The target is a bacterial VWA domain-containing protein.

Target sequence: MAGQGMGEYCVDIVMCIDATGSMAPIIDEVKKNAISFYEKFIESMEENDKEVETLRIKVIAFRDYGCDSEPMIESQFFTLPEGNDEFRAFVNGIEAKGGGDTPENALEAIALALKSDWTTGGAKRRHVILVFSDAPALPLGARASSSSYPSGMPADIAQLGAWWEATDQTLGSNYQAKAGRLVAFVPNAEPWTELQAWNRYWPAFSPAGTGLPDVDIQSAIDLVVGSF

Starting nanobody, numbered sequentially along the chain: QVQLQESGGGLVQPGGSLRLSCAASGFTVRSYGMNWVRQAPGEGREWVSSIRSGGGFTYYADSVKGRFTIARDNVKNTLYLLMDSLKSDDTAVYYCARSAYQISINLETFDSWGQGTQVTVSS

Predicted structure:
């Protein structure tokens, strides 16, 4: 049982999954990729001689604050392997509904992810955010007039970028910029292309509206683990 | 054992203010989404407000937005609902509830409930 002692890395992963109706043709493949991520990640860490002390995964299912009754659902962090059954159950329970063909609130999901209760333990901490979406993202605040839109969101993509670099005090979480990794399985569209100016961001672009094929997830895992 | 105990309800005139408290034990309120839900006489339960685990994000039903404020004190492990500009329509039993999720307004995802505290708004 490699990696059971006091390992070097404490890794927190937040998976942001587009759960709108347009995802229905690919949602099962996305769920399968999300569920298998844990084993592929541990395998990649072992191949790079990197020992994981703790691994936690949290899931955010996002839609559109302007047209969905439940635009965000966010689980707790599941500690793996112990919480694997609960993690799988949460992911398998995600329904692809709502949203329509408009852009979705993926940037707000990233903001929620940055405000997570990231672990403070271990010698090295890693804060990994994954995004799975078949759509462009709405500008931050485009849905601010919706009754379900929460307070505390960043005002625009520039402020979100300052959160990403931990240079804006309004973030208010224990996020550490050096620990942050963002991987996006998204279409080649705004704002996913604009985010290429960010450090530690790896997009895996897919055709707009067709979703993300499974083939790139292992390569993305290997890139992220290599950057540890 | 998870326990939630509401207090601070009472009789108040329209336009008045109250602060409800919910003392939590058996878990850390910071780690869970926390909610206020109310039930008026003869009505079903109505979600009122939520605060996301870790803080920073708060959510309100349209009927209370701008008048009610949800807050928590992580040191005292206590959730609050600050109610201003109270109306007769706010008369209800108010419940504190813990979510299985960090964000959900679906009452079916709430896994622990308090016993409730009565708020009565009458002239």
């Amino acid at each position: 049982m490699a990696g059971q002692g006091m390992g070097e890395y404490c890794v927190d992963i937040v998976m942001c999954i587009d759960a709108t109706g347009s995802m229905a043709p690919i949602i099962d493949e996305v769920k399968k990729n999300a569920i298998s991520f844990y084993e592929k990640f541990i395998e990649s860490m072992e191949e790079n001689d990197k020992e994981v002390e703790t691994l936690r995964i949290k899931v955010i299912a996002f839609r559109d604050y302007g047209c969905d009754s439940e635009p965000m659902i966010e689980s707790q962090f599941f500690t793996l392997p112990e919480g694997n059954d609960e993690f799988r159950a949460f992911v398998n329970g995600i329904e692809a509904k709502g949203g329509g063909d408009t852009p979705e609130n993926a940037l707000e999901a990233i903001a929620l992810a940055l405000k997570s209760d990231w672990t403070t333990g271990g010698a090295k901490r890693r804060h990994v955010i994954l995004v799975f979406s078949d759509a462009p993202a709405l500008p931050l605040g485009a849905r601010a007039s919706s009754s379900s839109y929460p307070s505390g969101m960043p005002a625009d993509i520039a402020q979100l970028g300052a959160w990403w670099e931990a240079t804006d005090q309004t973030l208010g979480s224990n996020y550490q910029a050096k620990a942050g990794r963002l991987v996006a399985f998204v279409p080649n569209a705004e704002p996913w292309t604009e985010l290429q100016a960010w450090n530690r961001y790896w997009p895996a672009f897919s055709p707009a509206g067709t979703g993300l094929p499974d083939v790139d997830i292992q390569s993305a895992i290997d890139l992220v683990v290599g950057s540890f | 054992q998870v326990q939630l105990q509401e207090s601070g309800g009472g009789l108040v005139q329209p336009g008045g203010s109250l602060r409800l408290s919910c003392a939590a034990s058996g878990f850390t309120v910071r780690s869970y989404g926390m909610n206020w839900v109310r039930q008026a006489p003869g009505e079903g339960r109505e979600w009122v407000s939520s605060i996301r685990s870790g803080g920073g994000f708060t959510y309100y039903a349209d009927s209370v937005k701008g008048r009610f404020t949800i807050a928590r004190d992580n040191v005292k492990n206590t959730l609050y609902l600050l109610m201003d500009s109270l109306k007769s329509d706010d008369t209800a039993v108010y419940y504190c509830a813990r979510s299985a999720y960090q964000i959900s307004i679906n009452l079916e995802t709430f896994d622990s409930w308090g016993q409730g505290t009565q708020v009565t708004v009458s002239s």

Every structure and outcome described here comes from computation, and none has been measured.

## Candidate 1

The binder's Arg52, in CDR2, forms a salt bridge with target Glu74. In CDR3, Ile103 rests against target Met72, Glu74 and Leu112, Ile105 grazes the surface, and Thr109 makes no lasting contact. What follows from Arg52Leu, Ile103Val, Ile105Pro and Thr109Glu?

Prediction: The modelled interaction gets weaker, and no reliable pose emerges. Lost polar contacts or a loop constrained by proline might contribute. The starting design remains the baseline.

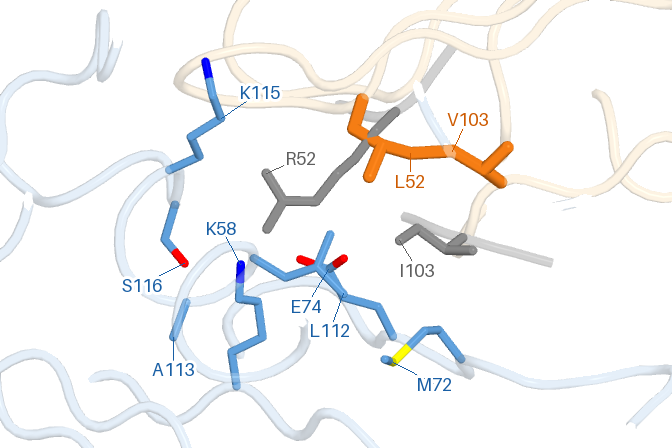
Arg52Leu and Ile103Val near target Met72, Glu74 and Leu112, with old side chains gray, new ones orange and target residues blue. Only one of the repeated predictions is pictured each time, with dashes for its possible hydrogen bonds; the text goes by what most predictions agree on, which may be fewer bonds.

## Candidate 2

The binder's Phe57 nestles among target Leu112, Lys115, Pro150, Gly152 and Met153. How does Phe57Leu fare alongside Arg52Asn and Ile103Val?

Prediction: The candidate scores far below the baseline and cannot be placed with confidence. Leucine may fill this largely nonpolar patch less well than an aromatic ring, although its effect is not isolated.

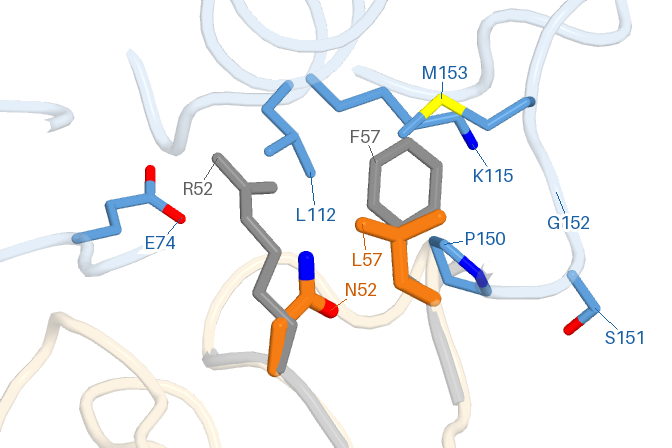
Phe57Leu and Arg52Asn, overlaid on the baseline pose, with target Glu74, Leu112 and Pro150.

## Candidate 3

In CDR3, Gln102 hydrogen-bonds to target Lys58 and pairs backbones with Glu74, while Ser104 bonds to target Glu70. What if Gln102Ala and Ser104Asn join Arg52Ile and Phe57Met?

Prediction: These replacements are predicted to impair binding severely. With no dependable pose, the loss of the binder's Phe57 ring and Gln102 amide is only a plausible explanation.

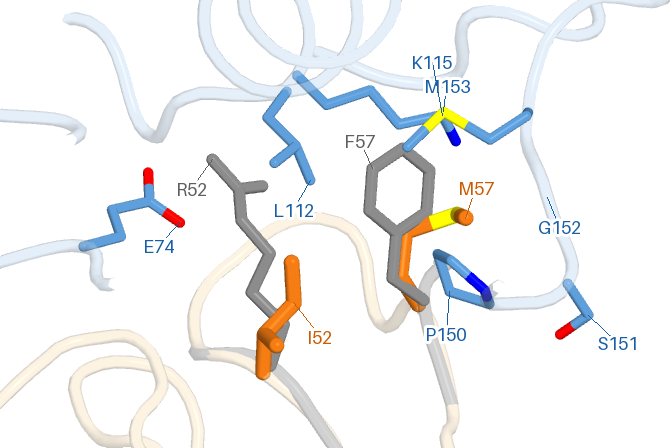
Phe57Met and Arg52Ile, overlaid on the baseline pose, with target Glu74, Pro150 and Met153.

## Candidate 4

The binder's Ala100 brushes target Gln76, Ile103 pairs backbones with target Glu74, and Ile105 skims target Ser69 and Glu70. What do the larger side chains of Ala100Ile, Ile103Phe and Ile105Arg bring?

Prediction: This combination outperforms the baseline in silico and replaces it. Arg105 hydrogen-bonds to target Ser147, and Gln102 trades its bond to target Lys58 for one to the Ser75 backbone. Arginine may suit these polar loops better than isoleucine. However, Ile100 and Phe103 touch the target only lightly and other hydrogen bonds disappear, so the contacts explain the gain incompletely.

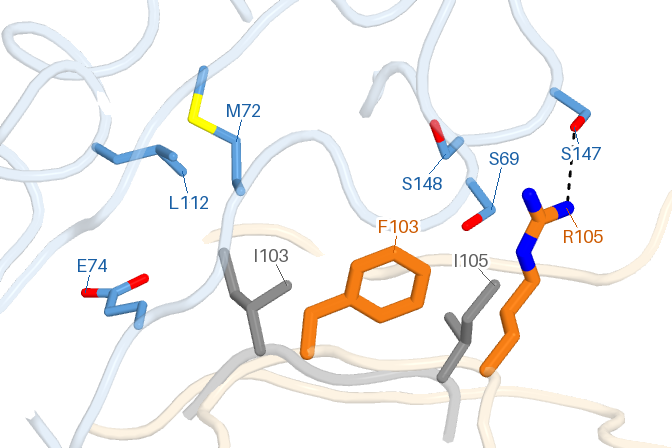
Ile103Phe and Ile105Arg with target Met72, Ser147 and Ser148.

## Candidate 5

Tyr32, in CDR1, lies against target Gln76, Arg52 still pairs with target Glu74, and Ile100 grazes target Phe90. Do Tyr32His, Arg52Asn and Ile100Gln help or hurt?

Prediction: The set is computed to be strongly unfavorable, and its placement is uncertain. Reduced nonpolar surface at binder positions 32 and 100 is one possible cause.

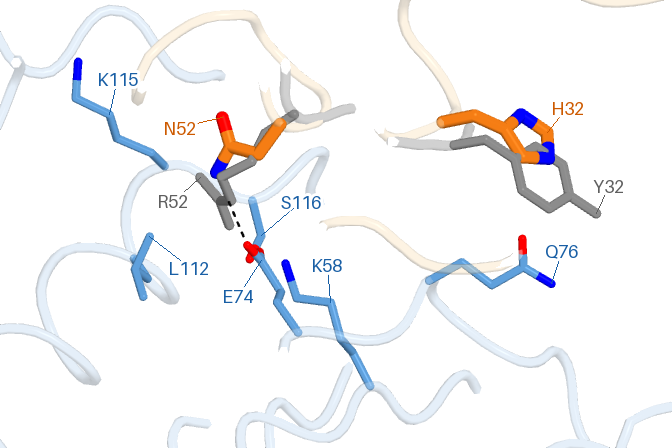
Arg52Asn and Tyr32His with target Glu74, Gln76 and Leu112.

## Candidate 6

The binder's Gly56 just reaches target Lys115, and Phe103 lightly touches target Met72 and Ser148. What happens with Gly56Glu and Phe103His, plus Arg52Met at the salt bridge?

Prediction: The modelled interaction becomes much weaker, with no convincing pose. Glutamate might seem a match for the target's lysine, but glycine's small size and flexibility may matter more here.

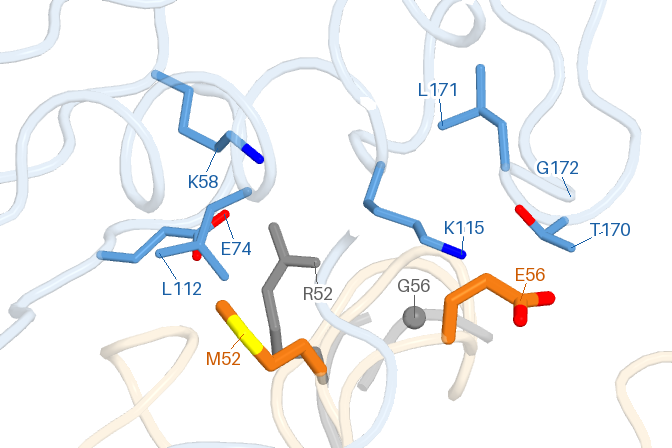
Arg52Met and Gly56Glu with target Glu74, Lys115 and Leu171.

## Candidate 7

The binder's Gly54 and Gly56 skim target Asp117 and Lys115, respectively. Tyr59 leans on target Pro150, and Tyr101 on target Ile73 and Phe90. How do Gly54Asp, Gly56Ala, Tyr59His and Tyr101Phe perform?

Prediction: They score far below the baseline and leave the pose unresolved. Aspartate could repel target Asp117, and replacing the glycines could distort CDR2.

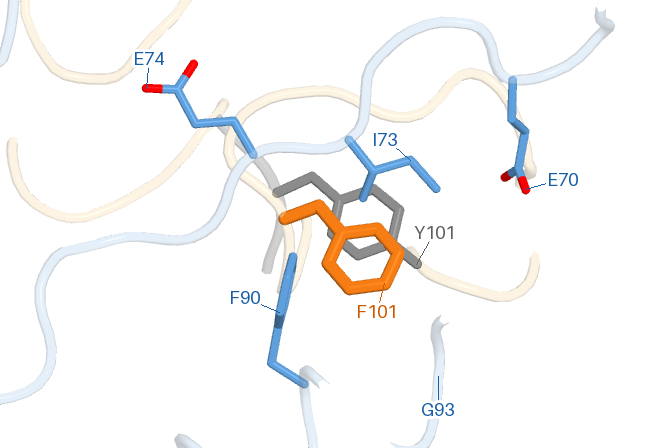
Tyr101Phe with target Ile73 and Phe90.

## Candidate 8

The binder's Arg52 pairs with target Glu74 but also sits near the target's positive Lys58. Ser53 has no stable partner, Tyr101 meets target Ile73 and Phe90, and Asn106 grazes target Glu70. What comes of Arg52Thr, Ser53Gly, Tyr101Phe and Asn106Gln?

Prediction: Together they are predicted to improve binding, and all enter the baseline. Thr52 makes no lasting contact, Phe101 keeps the same partners, and CDR3 loses bonds to target Ser75 and Glu70. Meanwhile, the binder's Ser31 gains a hydrogen bond to target Asp117, and Gly55 pairs backbones with target Lys115.

Smaller residues at 52 and 53 may let CDR2 settle differently while relieving charge repulsion. The salt bridge is dispensable in this setting, so its loss alone is a doubtful explanation for earlier setbacks.

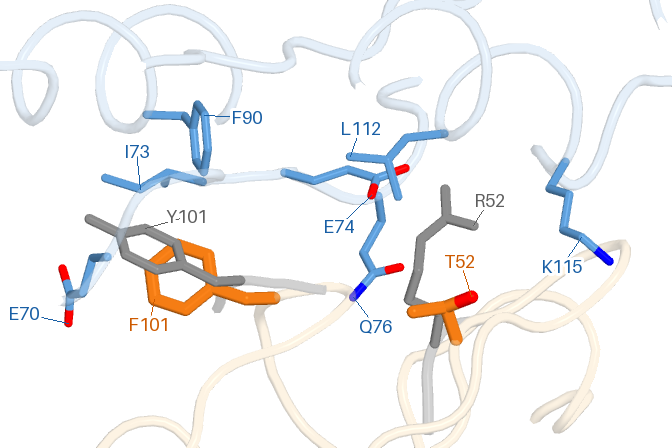
Tyr101Phe and Arg52Thr with target Ile73, Glu74, Phe90 and Lys115.

## Candidate 9

The binder's Gly55 now holds the backbone of target Lys115, while Tyr32 and, more faintly, Ile100 touch target Gln76. Where do Tyr32His, Gly55Gln and Ile100Val lead?

Prediction: The candidate underperforms badly in silico. Yet His32 hydrogen-bonds to target Gln76, and Gln55 keeps the backbone pairing while adding a bond to target Gly172. Val100 loses steady contact. These contacts do not explain so large a drop, though strain from replacing glycine might.

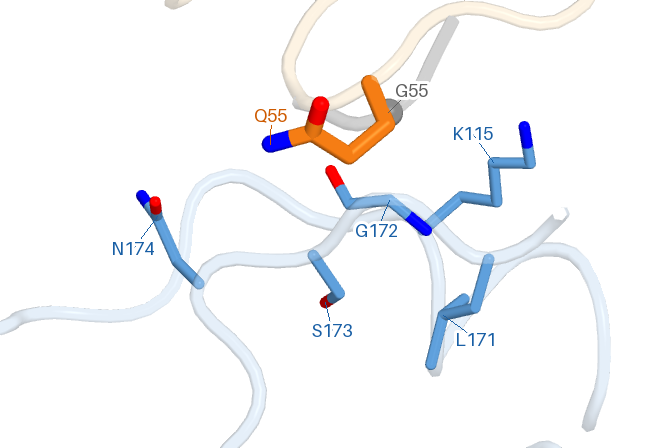
Gly55Gln with target Lys115, Gly172 and Ser173.

## Candidate 10

Arg30, in CDR1, forms a salt bridge with target Asp117, and the binder's Gly54 and Gly55 lie beside target Lys115. What is the effect of Arg30His, Gly54Lys and Gly55Ile?

Prediction: Binding is predicted to suffer greatly, and no trustworthy pose is found. Bulky residues may crowd the CDR2 turn, while mostly neutral histidine is probably a poorer partner for aspartate.

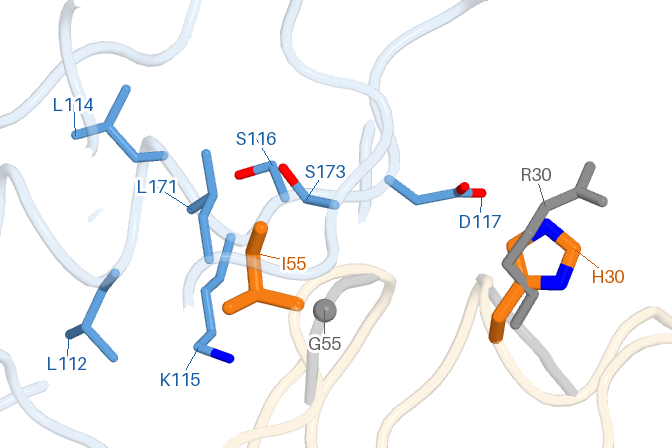
Gly55Ile and Arg30His, overlaid on the baseline pose, with target Lys115 and Asp117.

## Candidate 11

The binder's Ser31 bonds to target Asp117 and Gly55 to target Lys115, whereas its Gly33 and Ser99 have no regular partners. What about Ser31Phe, Gly33Arg, Gly55Glu and Ser99Phe?

Prediction: This set is computed to be highly unfavorable, with no clear placement. Phenylalanine cannot reproduce serine's side-chain hydrogen bond, and the added bulk may reshape the loops.

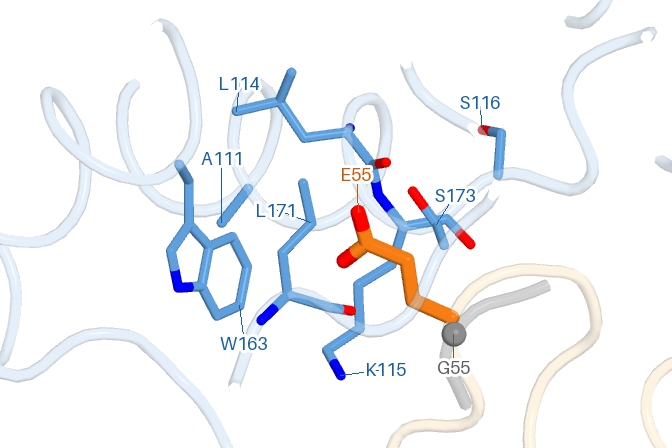
Gly55Glu, overlaid on the baseline pose, with target Lys115, Trp163 and Leu171.

## Candidate 12

In CDR3, Phe101 sits against target Ile73 and Phe90, while the binder's Ser104 and Phe110 make no persistent contact. How do Phe101Tyr, Ser104Thr and Phe110Tyr compare?

Prediction: The modelled interaction gets stronger, making this the baseline. Tyr101 keeps the same packing, and Tyr110 stays unengaged. Thr104 and the Arg105 backbone now hydrogen-bond to target Glu70, and Gln102 regains its bond to target Ser75. Branched threonine may steady the loop beside this acidic residue, though the credit cannot be assigned to it alone.

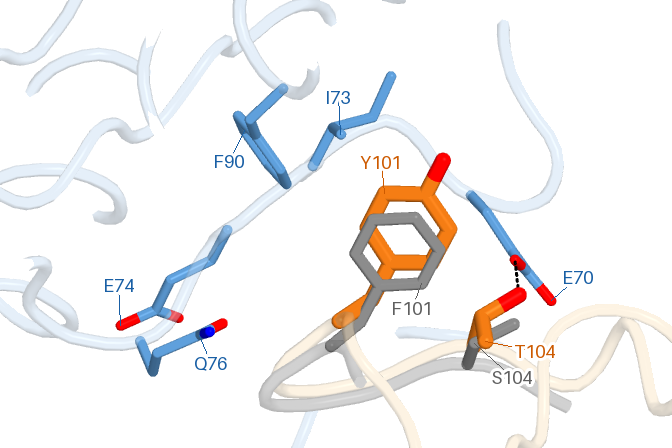
Phe101Tyr and Ser104Thr with target Glu70, Ile73 and Phe90.

## Candidate 13

The binder's Tyr101 covers target Ile73 and Phe90, with Ile100 and Phe103 making only glancing contacts from the same loop. What do Ile100Leu, Tyr101Leu and Phe103Tyr do?

Prediction: The candidate scores about level with the baseline, which is kept. Leu101 reaches the same target residues, suggesting that nonpolar bulk may suffice there. Leu100 and Tyr103 remain peripheral, and Arg105 loses a salt bridge with target Glu70, so opposing effects could be cancelling.

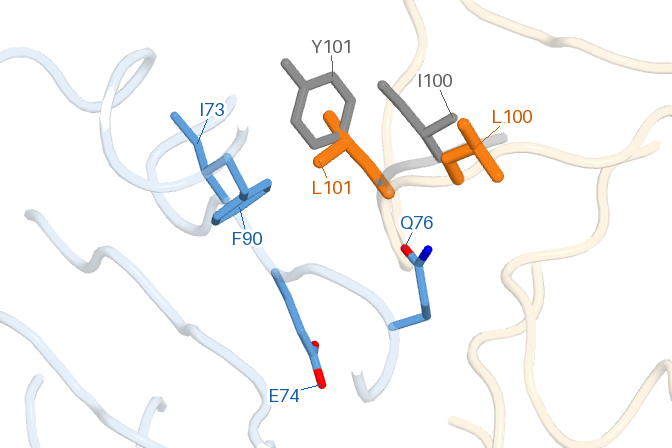
Tyr101Leu and Ile100Leu with target Ile73, Gln76 and Phe90.

## Candidate 14

The binder's Ser31 bonds to target Asp117, Gly56 brushes target Lys115, and Gln102 lies along target Glu74 and Ser75, bonding to their backbones. What results from Ser31Thr, Gly56Arg and Gln102Ser?

Prediction: They are predicted to impair binding sharply, leaving the pose in doubt. Serine may be too short to reproduce glutamine's packing, and arginine could crowd or repel target Lys115.

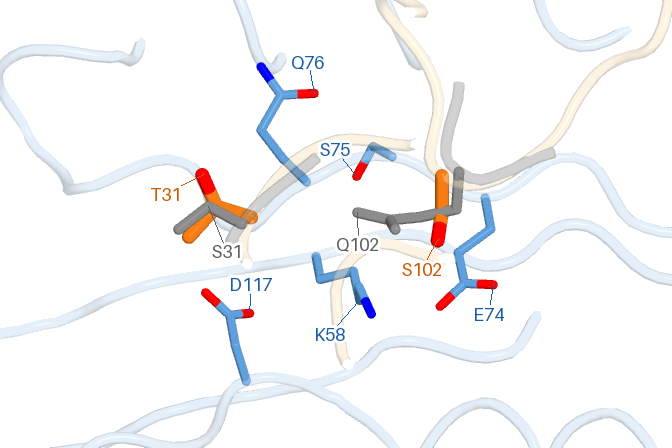
Gln102Ser and Ser31Thr, overlaid on the baseline pose, with target Glu74, Ser75 and Asp117.

## Candidate 15

The binder's Arg30 and, lightly, Gly54 touch target Asp117. Tyr32 meets target Gln76, and Arg105 bonds to target Ser69 and Glu70. How do Arg30Asn, Tyr32Trp, Gly54Glu and Arg105Ala fare?

Prediction: The result falls far below the baseline, without a credible pose. Removing arginines and adding glutamate probably makes a poorer match for the target's acidic Glu70 and Asp117.

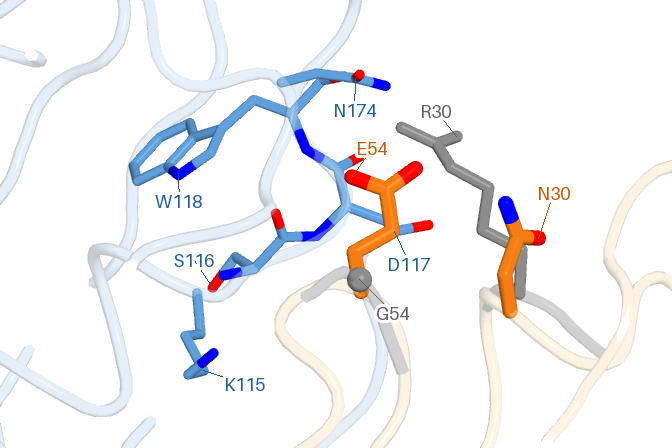
Gly54Glu and Arg30Asn, overlaid on the baseline pose, with target Lys115, Ser116 and Asp117.

## What the predictions favor

Candidate 12 is the best design overall, with predicted binding far better than at the start. It carries Arg52Thr, Ser53Gly, Ala100Ile, Ile103Phe, Ser104Thr, Ile105Arg, Asn106Gln and Phe110Tyr.

Final sequence: QVQLQESGGGLVQPGGSLRLSCAASGFTVRSYGMNWVRQAPGEGREWVSSITGGGGFTYYADSVKGRFTIARDNVKNTLYLLMDSLKSDDTAVYYCARSIYQFTRQLETYDSWGQGTQVTVSS

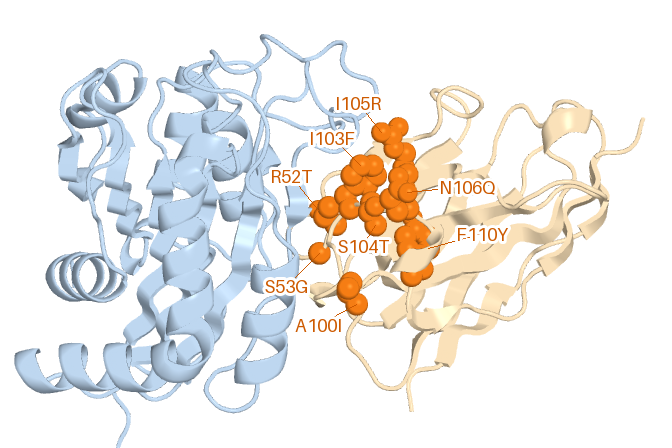
The final complex, with the target pale blue, the binder pale orange and side chains that differ from the start as orange spheres.

The predictions favor nonpolar anchors at binder positions 57 and 101. Phe57 occupies the patch around target Leu112, Pro150, Met153 and Trp163, with the binder's Tyr59 alongside. Position 101 covers target Ile73 and Phe90, where tyrosine, phenylalanine and leucine all appear workable.

Around these anchors, the favored binder offers polar partners: Arg30 and Ser31 for target Asp117, Gln102 for target Glu74 and Ser75, and Thr104 and Arg105 for target Glu70. Its Gly55 and Thr58 pair backbones with target Lys115 and Ser151, respectively.

Because replacements always come in groups, these preferences remain inferences. The predictions favor a compact CDR2 with Thr52 and Gly53, and they weigh against removing the Phe57 ring, shortening Gln102 or placing acidic residues near target Asp117. Most consistently, they favor keeping the binder's glycines at 54 to 56, since every candidate that replaces one scores far below its baseline.